The surface that this nanobody covers on ClpS, the bacterial adapter protein of the ATP-dependent Clp protease, is largely helical. Aliphatic and aromatic side chains lie among acidic and basic ones, with loop residues at the margin. The structures here are computed models, and every effect on binding is a prediction rather than a measurement.

The target sequence is: MSEDDKSPRRIKPDRDGQTAVLDRPKLKRPPLYKVILLNDDYTTQEFVVLILRKFFQKNMEQSIELMRAVHNTGRGVAGVYPYDIAVTKVKQVENLAQQFEMPLRLTIEAE

The starting nanobody is: QVQLQESGGGSVQPGGSLTLSCAASGYDIGPPVMGWFRQAPGKENEGVAAISTVFGTTTYADSVKGRFTISRDNAKDTVYLRMNSLKPEDTAIYYCASSVAGGRGRRNYNYWGQGTQVTVSS

The two are predicted to dock like this:
Amino acid sequence: MSEDDKSPRRIKPDRDGQTAVLDRPKLKRPPLYKVILLNDDYTTQEFVVLILRKFFQKNMEQSIELMRAVHNTGRGVAGVYPYDIAVTKVKQVENLAQQFEMPLRLTIEAE
Amino acid sequence: QVQLQESGGGSVQPGGSLTLSCAASGYDIGPPVMGWFRQAPGKENEGVAAISTVFGTTTYADSVKGRFTISRDNAKDTVYLRMNSLKPEDTAIYYCASSVAGGRGRRNYNYWGQGTQVTVSS
């Protein structure tokens, strides 16, 4: 079976007055989730830059820009990932933050 | 595994100069702060100089301002401590240290080298 034919199936009918089957192409993509950094008064700027470079593939300039945005607005999007990857990144950052007694908080929101 | 390796220590006459180096390895991304500490005989460990590799800012102990300069090779995880106008009081074991959290105090530094001896005497 080719990848084109993998999950295009629908249960008909989807015309007026009848139950429509969930479109398989809508189920082909995993939902994506934003990983959100939350501002606080105690996490150091250097730590925020470190985690952005290490876990979210930001370069130095991108990391500084996002760190400042989090400071100015209270939050910022670190990246967008499938759910399991988003959870893994949050765990990695929170473990490192706990090790260094940084109160940095991250949340996950559906895109 | 994370390693810090000092070099450049030795003996020098008062008024002389030395440059210490510290190479960091084993990091996925280089540490955001690196610094130098020293411990003289009979004294407590003290911070000498630190550099934020993110922001380029430097700090110095008052006893070394104007005589010591910390710098970093932007292309590598190596920092230098250029020590000029050395005095017998500068005799100590000098330790390189790195911080993932930032800050200047000894407790903010997570990884430490084994130290290099600097001796200033006639």

Numbering runs sequentially along each chain, without an antibody scheme. All substitutions are in the nanobody, and each mutant is built from and compared with the best design so far, initially the starting one.

The first mutant combines Pro32Ile in CDR1 with Ser52Leu in CDR2. Pro32 rests against target Glu46 and Leu50, while Ser52 hydrogen-bonds to Glu46. The consequence is weaker predicted binding, and the pair is dropped. The model finds no reliable placement. Leucine cannot replace the serine's hydrogen bond, though either substitution could be responsible.

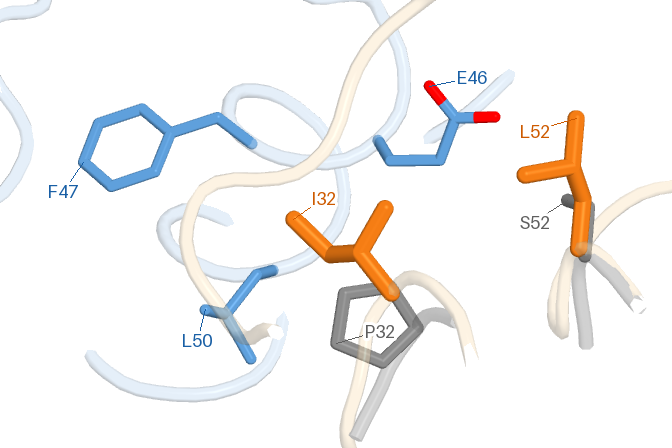
Pro32Ile and Ser52Leu laid onto the earlier pose near target Glu46, Phe47 and Leu50, with old side chains gray, new ones orange and target residues blue. These views use one predicted model apiece and draw its polar contacts as dashes; the description keeps to bonds found in a majority of the models.

Val33Ile enlarges a CDR1 side chain that touches target Glu46. In a word, the prediction is neutral, so valine stays. Isoleucine keeps the same partner and nanobody Ile29 reaches target Leu50, to no evident advantage.

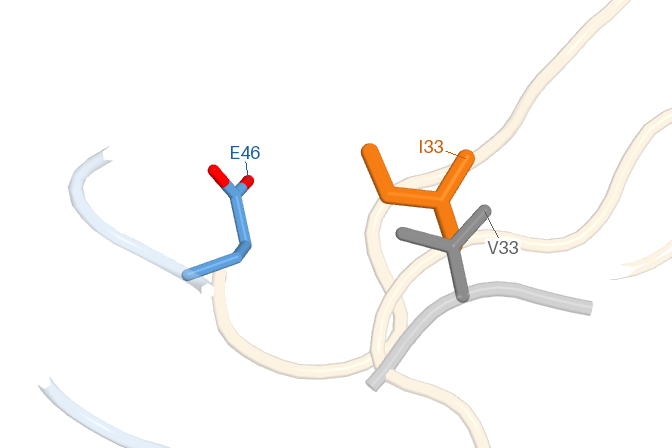
Val33Ile beside target Glu46.

In CDR3, Val100Ile alters a residue lying against target Phe100. The computed result is a gain, and this becomes the best design so far. Isoleucine retains the ring contact, perhaps covering it more fully, and nanobody Arg104 forms a salt bridge with target Glu46.

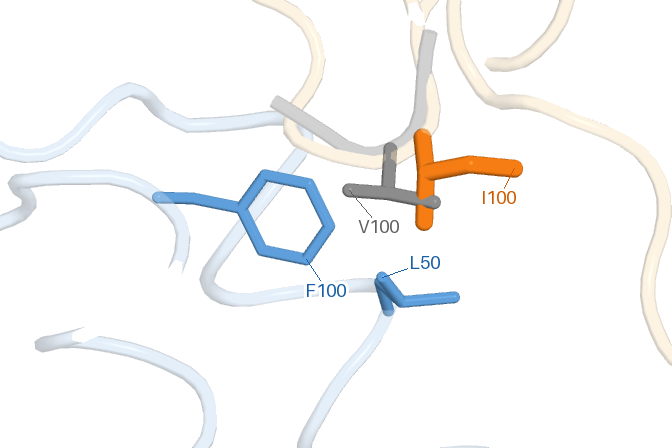
Val100Ile with target Leu50 and Phe100.

Gly102Lys and Arg107Lys come together in CDR3, where Gly102 grazes target Thr44 and Glu46, and Arg107 grazes target Glu101. Predicted binding worsens sharply, and neither is kept. No dependable pose emerges. Giving glycine a long side chain is the more drastic change, but the pair does not separate the effects.

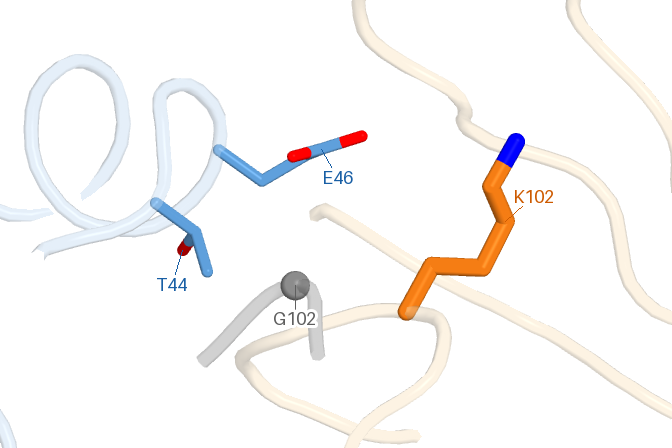
Gly102Lys near target Thr44 and Glu46.

Val33Gln and Arg104Ile replace two neighbors of target Glu46, one packed against it and the other salt-bridged to it. The forecast can be summed up as worse, and both are discarded. The pose becomes uncertain, possibly because isoleucine cannot pair with the carboxylate, though glutamine may contribute.

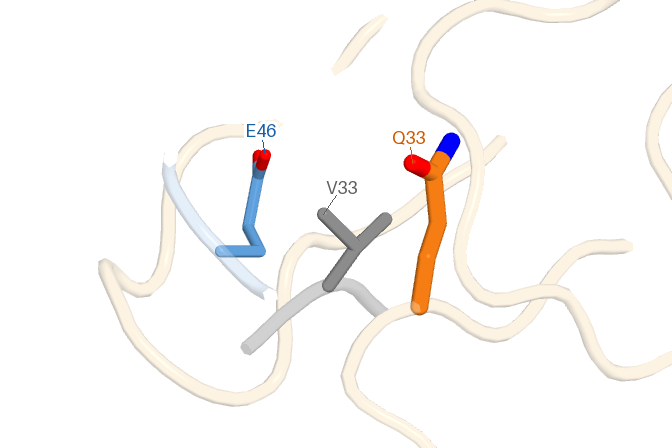
Val33Gln beside target Glu46.

Gly30Glu and Pro32Ala both fall in CDR1. Gly30 has no lasting partner, and Pro32 sits against target Glu46. The model returns a large gain, and both are carried forward. Ala32 keeps the Glu46 contact, while Glu30 only brushes target Leu50. Nanobody Ile29 trades target Arg53 for Leu96, and nanobody Ala101 reaches target Met102, while nanobody Val33 and Val54 lose target Glu46 and Ile64, respectively. Replacing a glycine and a proline may let the loop settle better against the hydrophobic surface.

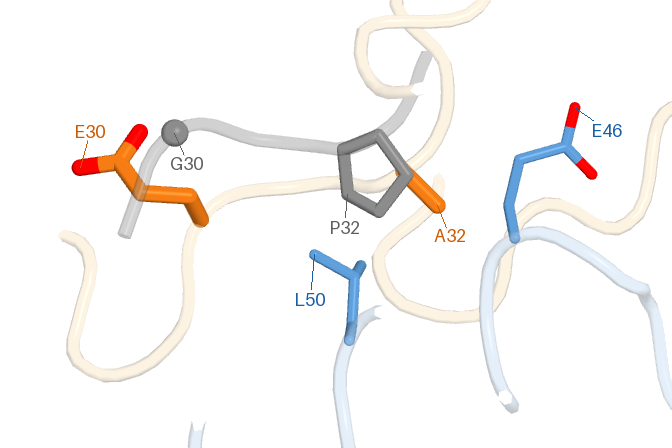
Pro32Ala and Gly30Glu with target Glu46 and Leu50.

Ile100Val restores the original residue where isoleucine meets target Phe100. Predicted binding holds, and isoleucine remains. Valine touches the same ring, so the earlier advantage of the extra carbon appears to depend on context.

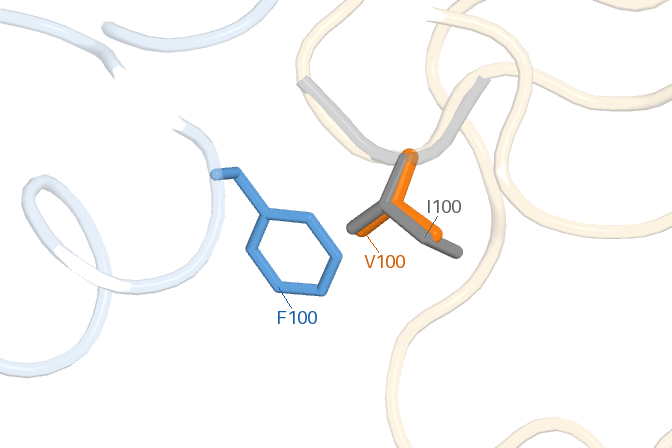
Ile100Val against target Phe100.

Glu30Phe puts an aromatic ring where glutamate skims target Leu50. The computed verdict is neutral, and glutamate is retained. Phenylalanine finds no steady partner, suggesting that the glutamate's charge matters little at this stage.

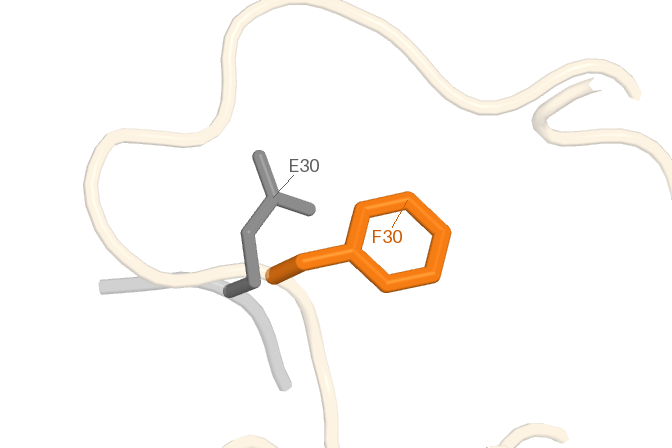
Glu30Phe, with no target residue close enough to be drawn.

Val54Pro changes a CDR2 residue packed against target Glu46 and Val49. A large loss is predicted, and valine stays. Proline keeps both partners and adds target Met60, while nanobody Val33 and Phe55 gain target Glu46 and Val49, respectively. These contacts do not explain the loss; proline may strain the loop's backbone.

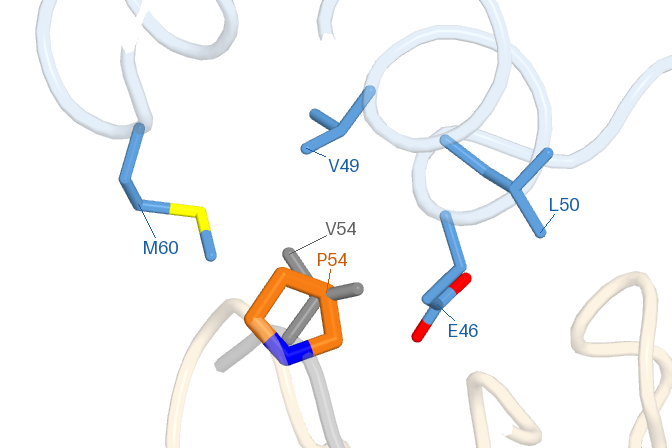
Val54Pro among target Glu46, Val49, Leu50 and Met60.

Gly102Tyr acts alone on the glycine that lightly touches target Thr44. Binding is expected to weaken greatly, and the mutant is set aside. It has no trustworthy pose. As with lysine, there may be too little room for the side chain.

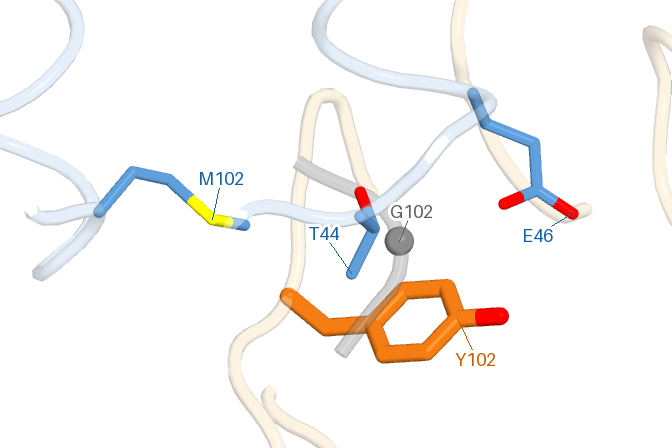
Gly102Tyr near target Thr44, Glu46 and Met102.

Ser52Ile and Arg104Gln replace the hydrogen-bond donor and the salt-bridge partner of target Glu46. In short, the prediction is far worse, and neither survives. The nanobody adopts a different pose, with Ile52 against target Leu50 and Phe100, and Gln104 lacking a regular contact. The polar pairings at Glu46 probably help to orient the nanobody.

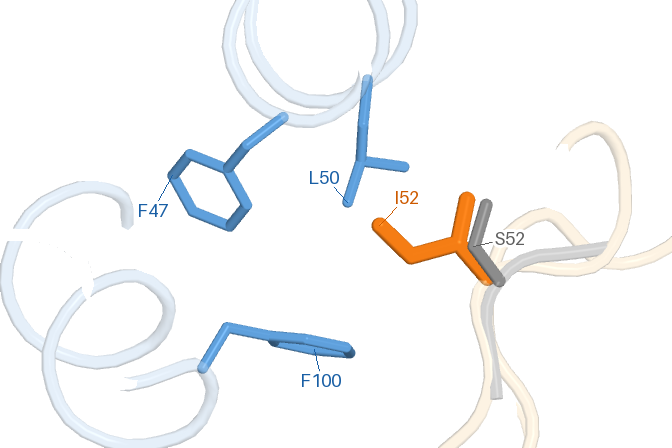
Ser52Ile near target Phe47, Leu50 and Phe100, with the old binder laid onto the new pose.

Ala101Trp enlarges a CDR3 residue that touches target Phe47, Phe100 and Met102 and whose backbone hydrogen-bonds to target Thr44. The modelled outcome is a large loss, so it is not adopted. Tryptophan spreads across target Phe47, Leu50, Lys54, Leu96 and Phe100, but the hydrogen bond disappears. Nanobody Ile29 loses target Leu96, and nanobody Ile100 and Asn110 lose target Phe100. The ring seems to win its contacts by displacing those of its neighbors.

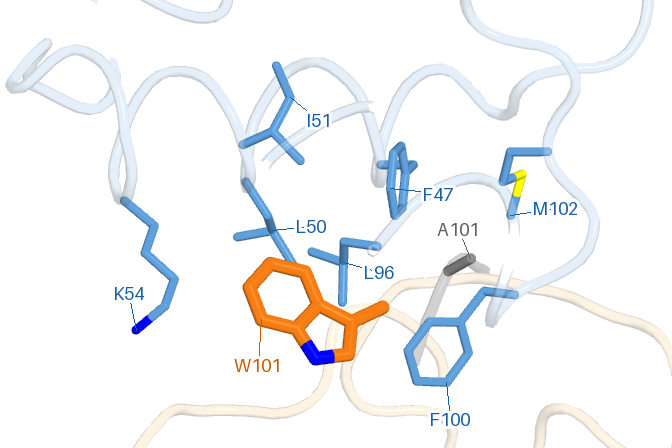
Ala101Trp among target Phe47, Leu50, Ile51, Lys54, Leu96, Phe100 and Met102.

Ala101Gly strips the methyl group from that same alanine, and is paired with Gly105Arg at a CDR3 position with no persistent contact. Predicted binding improves, and both enter the best design so far. Gly101 gives up the packing but preserves the backbone bond to target Thr44, while Arg105 finds no stable partner. In CDR1, Asp28 gains a backbone hydrogen bond and a salt bridge to target Lys54, and Glu30 pairs with target Arg53. A small adjustment in seating may allow these bonds, although neither substitution can be credited alone.

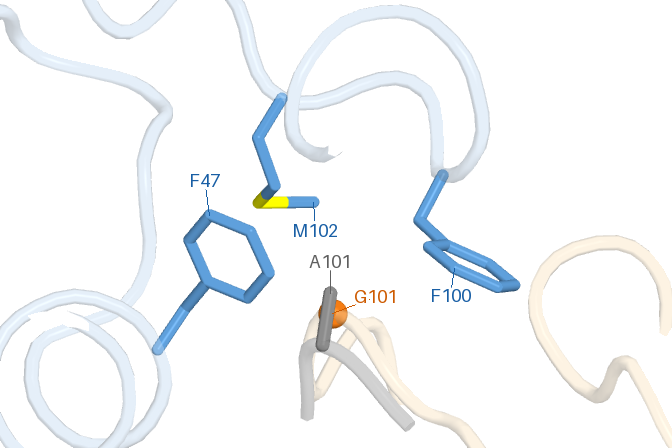
Ala101Gly with target Phe47, Phe100 and Met102.

Pro31Tyr replaces a CDR1 proline at the edge of target Leu50. The forecast is, briefly, much worse, and proline stays. Tyrosine packs against Leu50 and nanobody Val33 regains target Glu46, but the pose shifts. Nanobody Asp28 loses both bonds to target Lys54, and Ile29 loses target Leu50. The larger ring apparently pushes the loop away from better interactions.

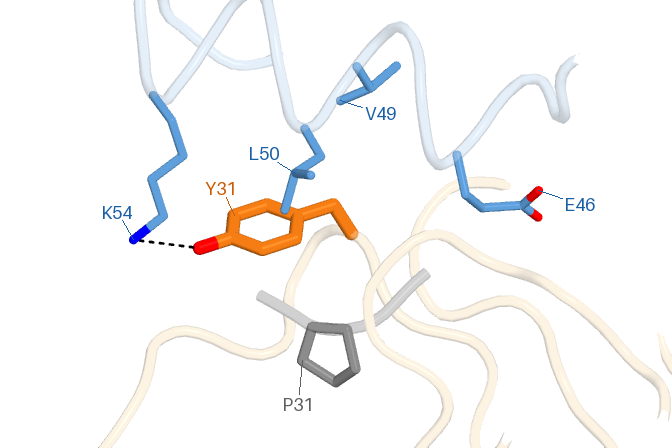
Pro31Tyr near target Glu46, Val49, Leu50 and Lys54, with the old binder laid onto the new pose.

Arg107Asp reverses the charge of a CDR3 residue that now makes no sustained contact. The prediction is a gain, and aspartate is carried forward. It makes no sustained contact either, so direct interactions offer no explanation. An effect on the shape or charge balance of this arginine-rich loop is possible.

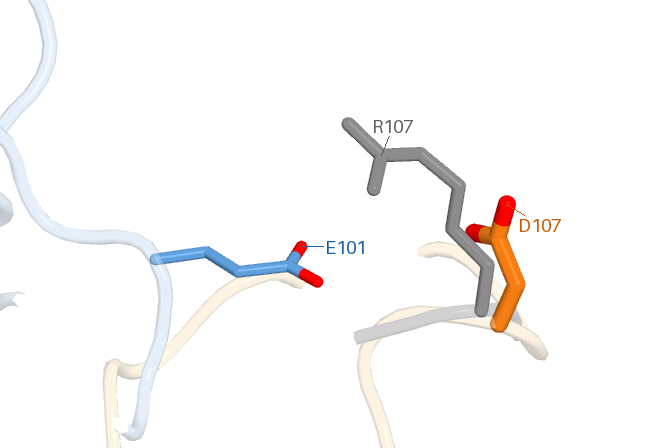
Arg107Asp in the vicinity of target Glu101.

Gly102Ser adds a small polar side chain to the glycine bordering target Thr44. Computed binding falls steeply, and glycine is kept. Serine still grazes Thr44 and nanobody Ile100 gains target Phe47, but nanobody Gly101 loses its bond to Thr44 and Ser52 its packing against target Glu46. Since even serine is costly, the loop may need a backbone conformation or a close approach that only glycine permits.

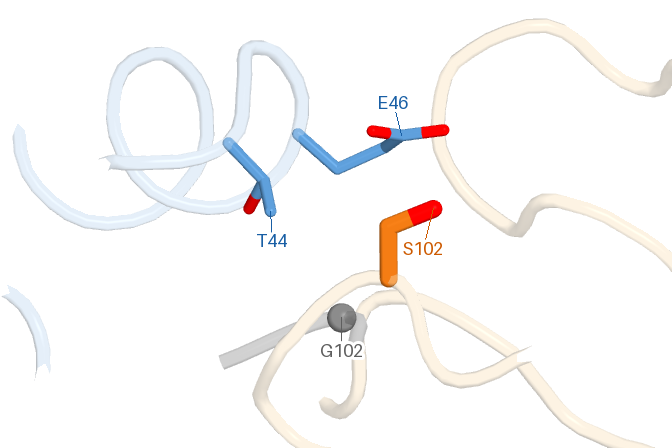
Gly102Ser near target Thr44 and Glu46.

Pro31Leu and Ser52Tyr replace the proline that skims target Leu50 and the serine that both packs against and hydrogen-bonds to target Glu46. Summed up, the prediction is far worse, and both are rejected. The model cannot place the nanobody with confidence. Crowding at either position would fit the earlier mutants.

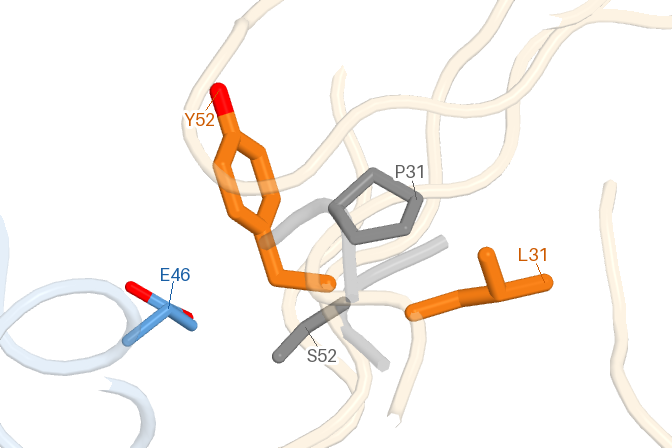
Ser52Tyr and Pro31Leu, with target Glu46 drawn.

The best design overall carries Gly30Glu, Pro32Ala, Val100Ile, Ala101Gly, Gly105Arg and Arg107Asp. It is predicted to bind far better than the starting nanobody, through a confidently modelled interface.

Its sequence is: QVQLQESGGGSVQPGGSLTLSCAASGYDIEPAVMGWFRQAPGKENEGVAAISTVFGTTTYADSVKGRFTISRDNAKDTVYLRMNSLKPEDTAIYYCASSIGGGRRRDNYNYWGQGTQVTVSS

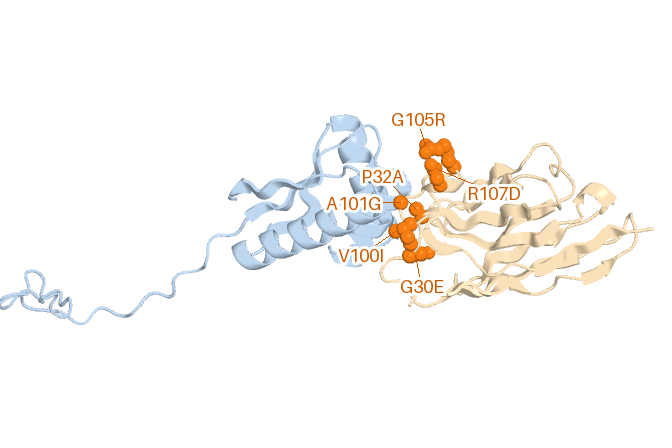
The final complex, with the target pale blue, the nanobody pale orange and the side chains that differ from the start shown as orange spheres.

The predictions favor a binder that meets this target's hydrophobic surface with moderately sized side chains. Nanobody Ile29 covers target Leu50, Ile51, Lys54 and Leu96. Nanobody Val54 and Phe55 lie along target Gln45, Glu46, Val49, Leu50, Ile64 and Met67. Target Phe100 is met by nanobody Asn110 and by isoleucine or valine at position 100.

Around this packing, the models favor polar complementarity and small residues. Nanobody Asp28 and Glu30 pair with target Lys54 and Arg53, though position 30 tolerates phenylalanine before its salt bridge appears. Target Glu46 takes a hydrogen bond from nanobody Ser52, with Ala32 close by, and target Thr44 takes one from the backbone of nanobody Gly101. Glycine is preferred at nanobody position 102, and aspartate over arginine at 107 for reasons that remain unclear.

The predictions argue against any side chain at nanobody position 102, bulk at 31 or 101, and proline at 54. Replacing Ser52 or Arg104 also looks unfavorable, although each is tested only alongside another substitution. Extra contacts bring no predicted benefit here when they come at the cost of the hydrogen bonds and salt bridges already in place.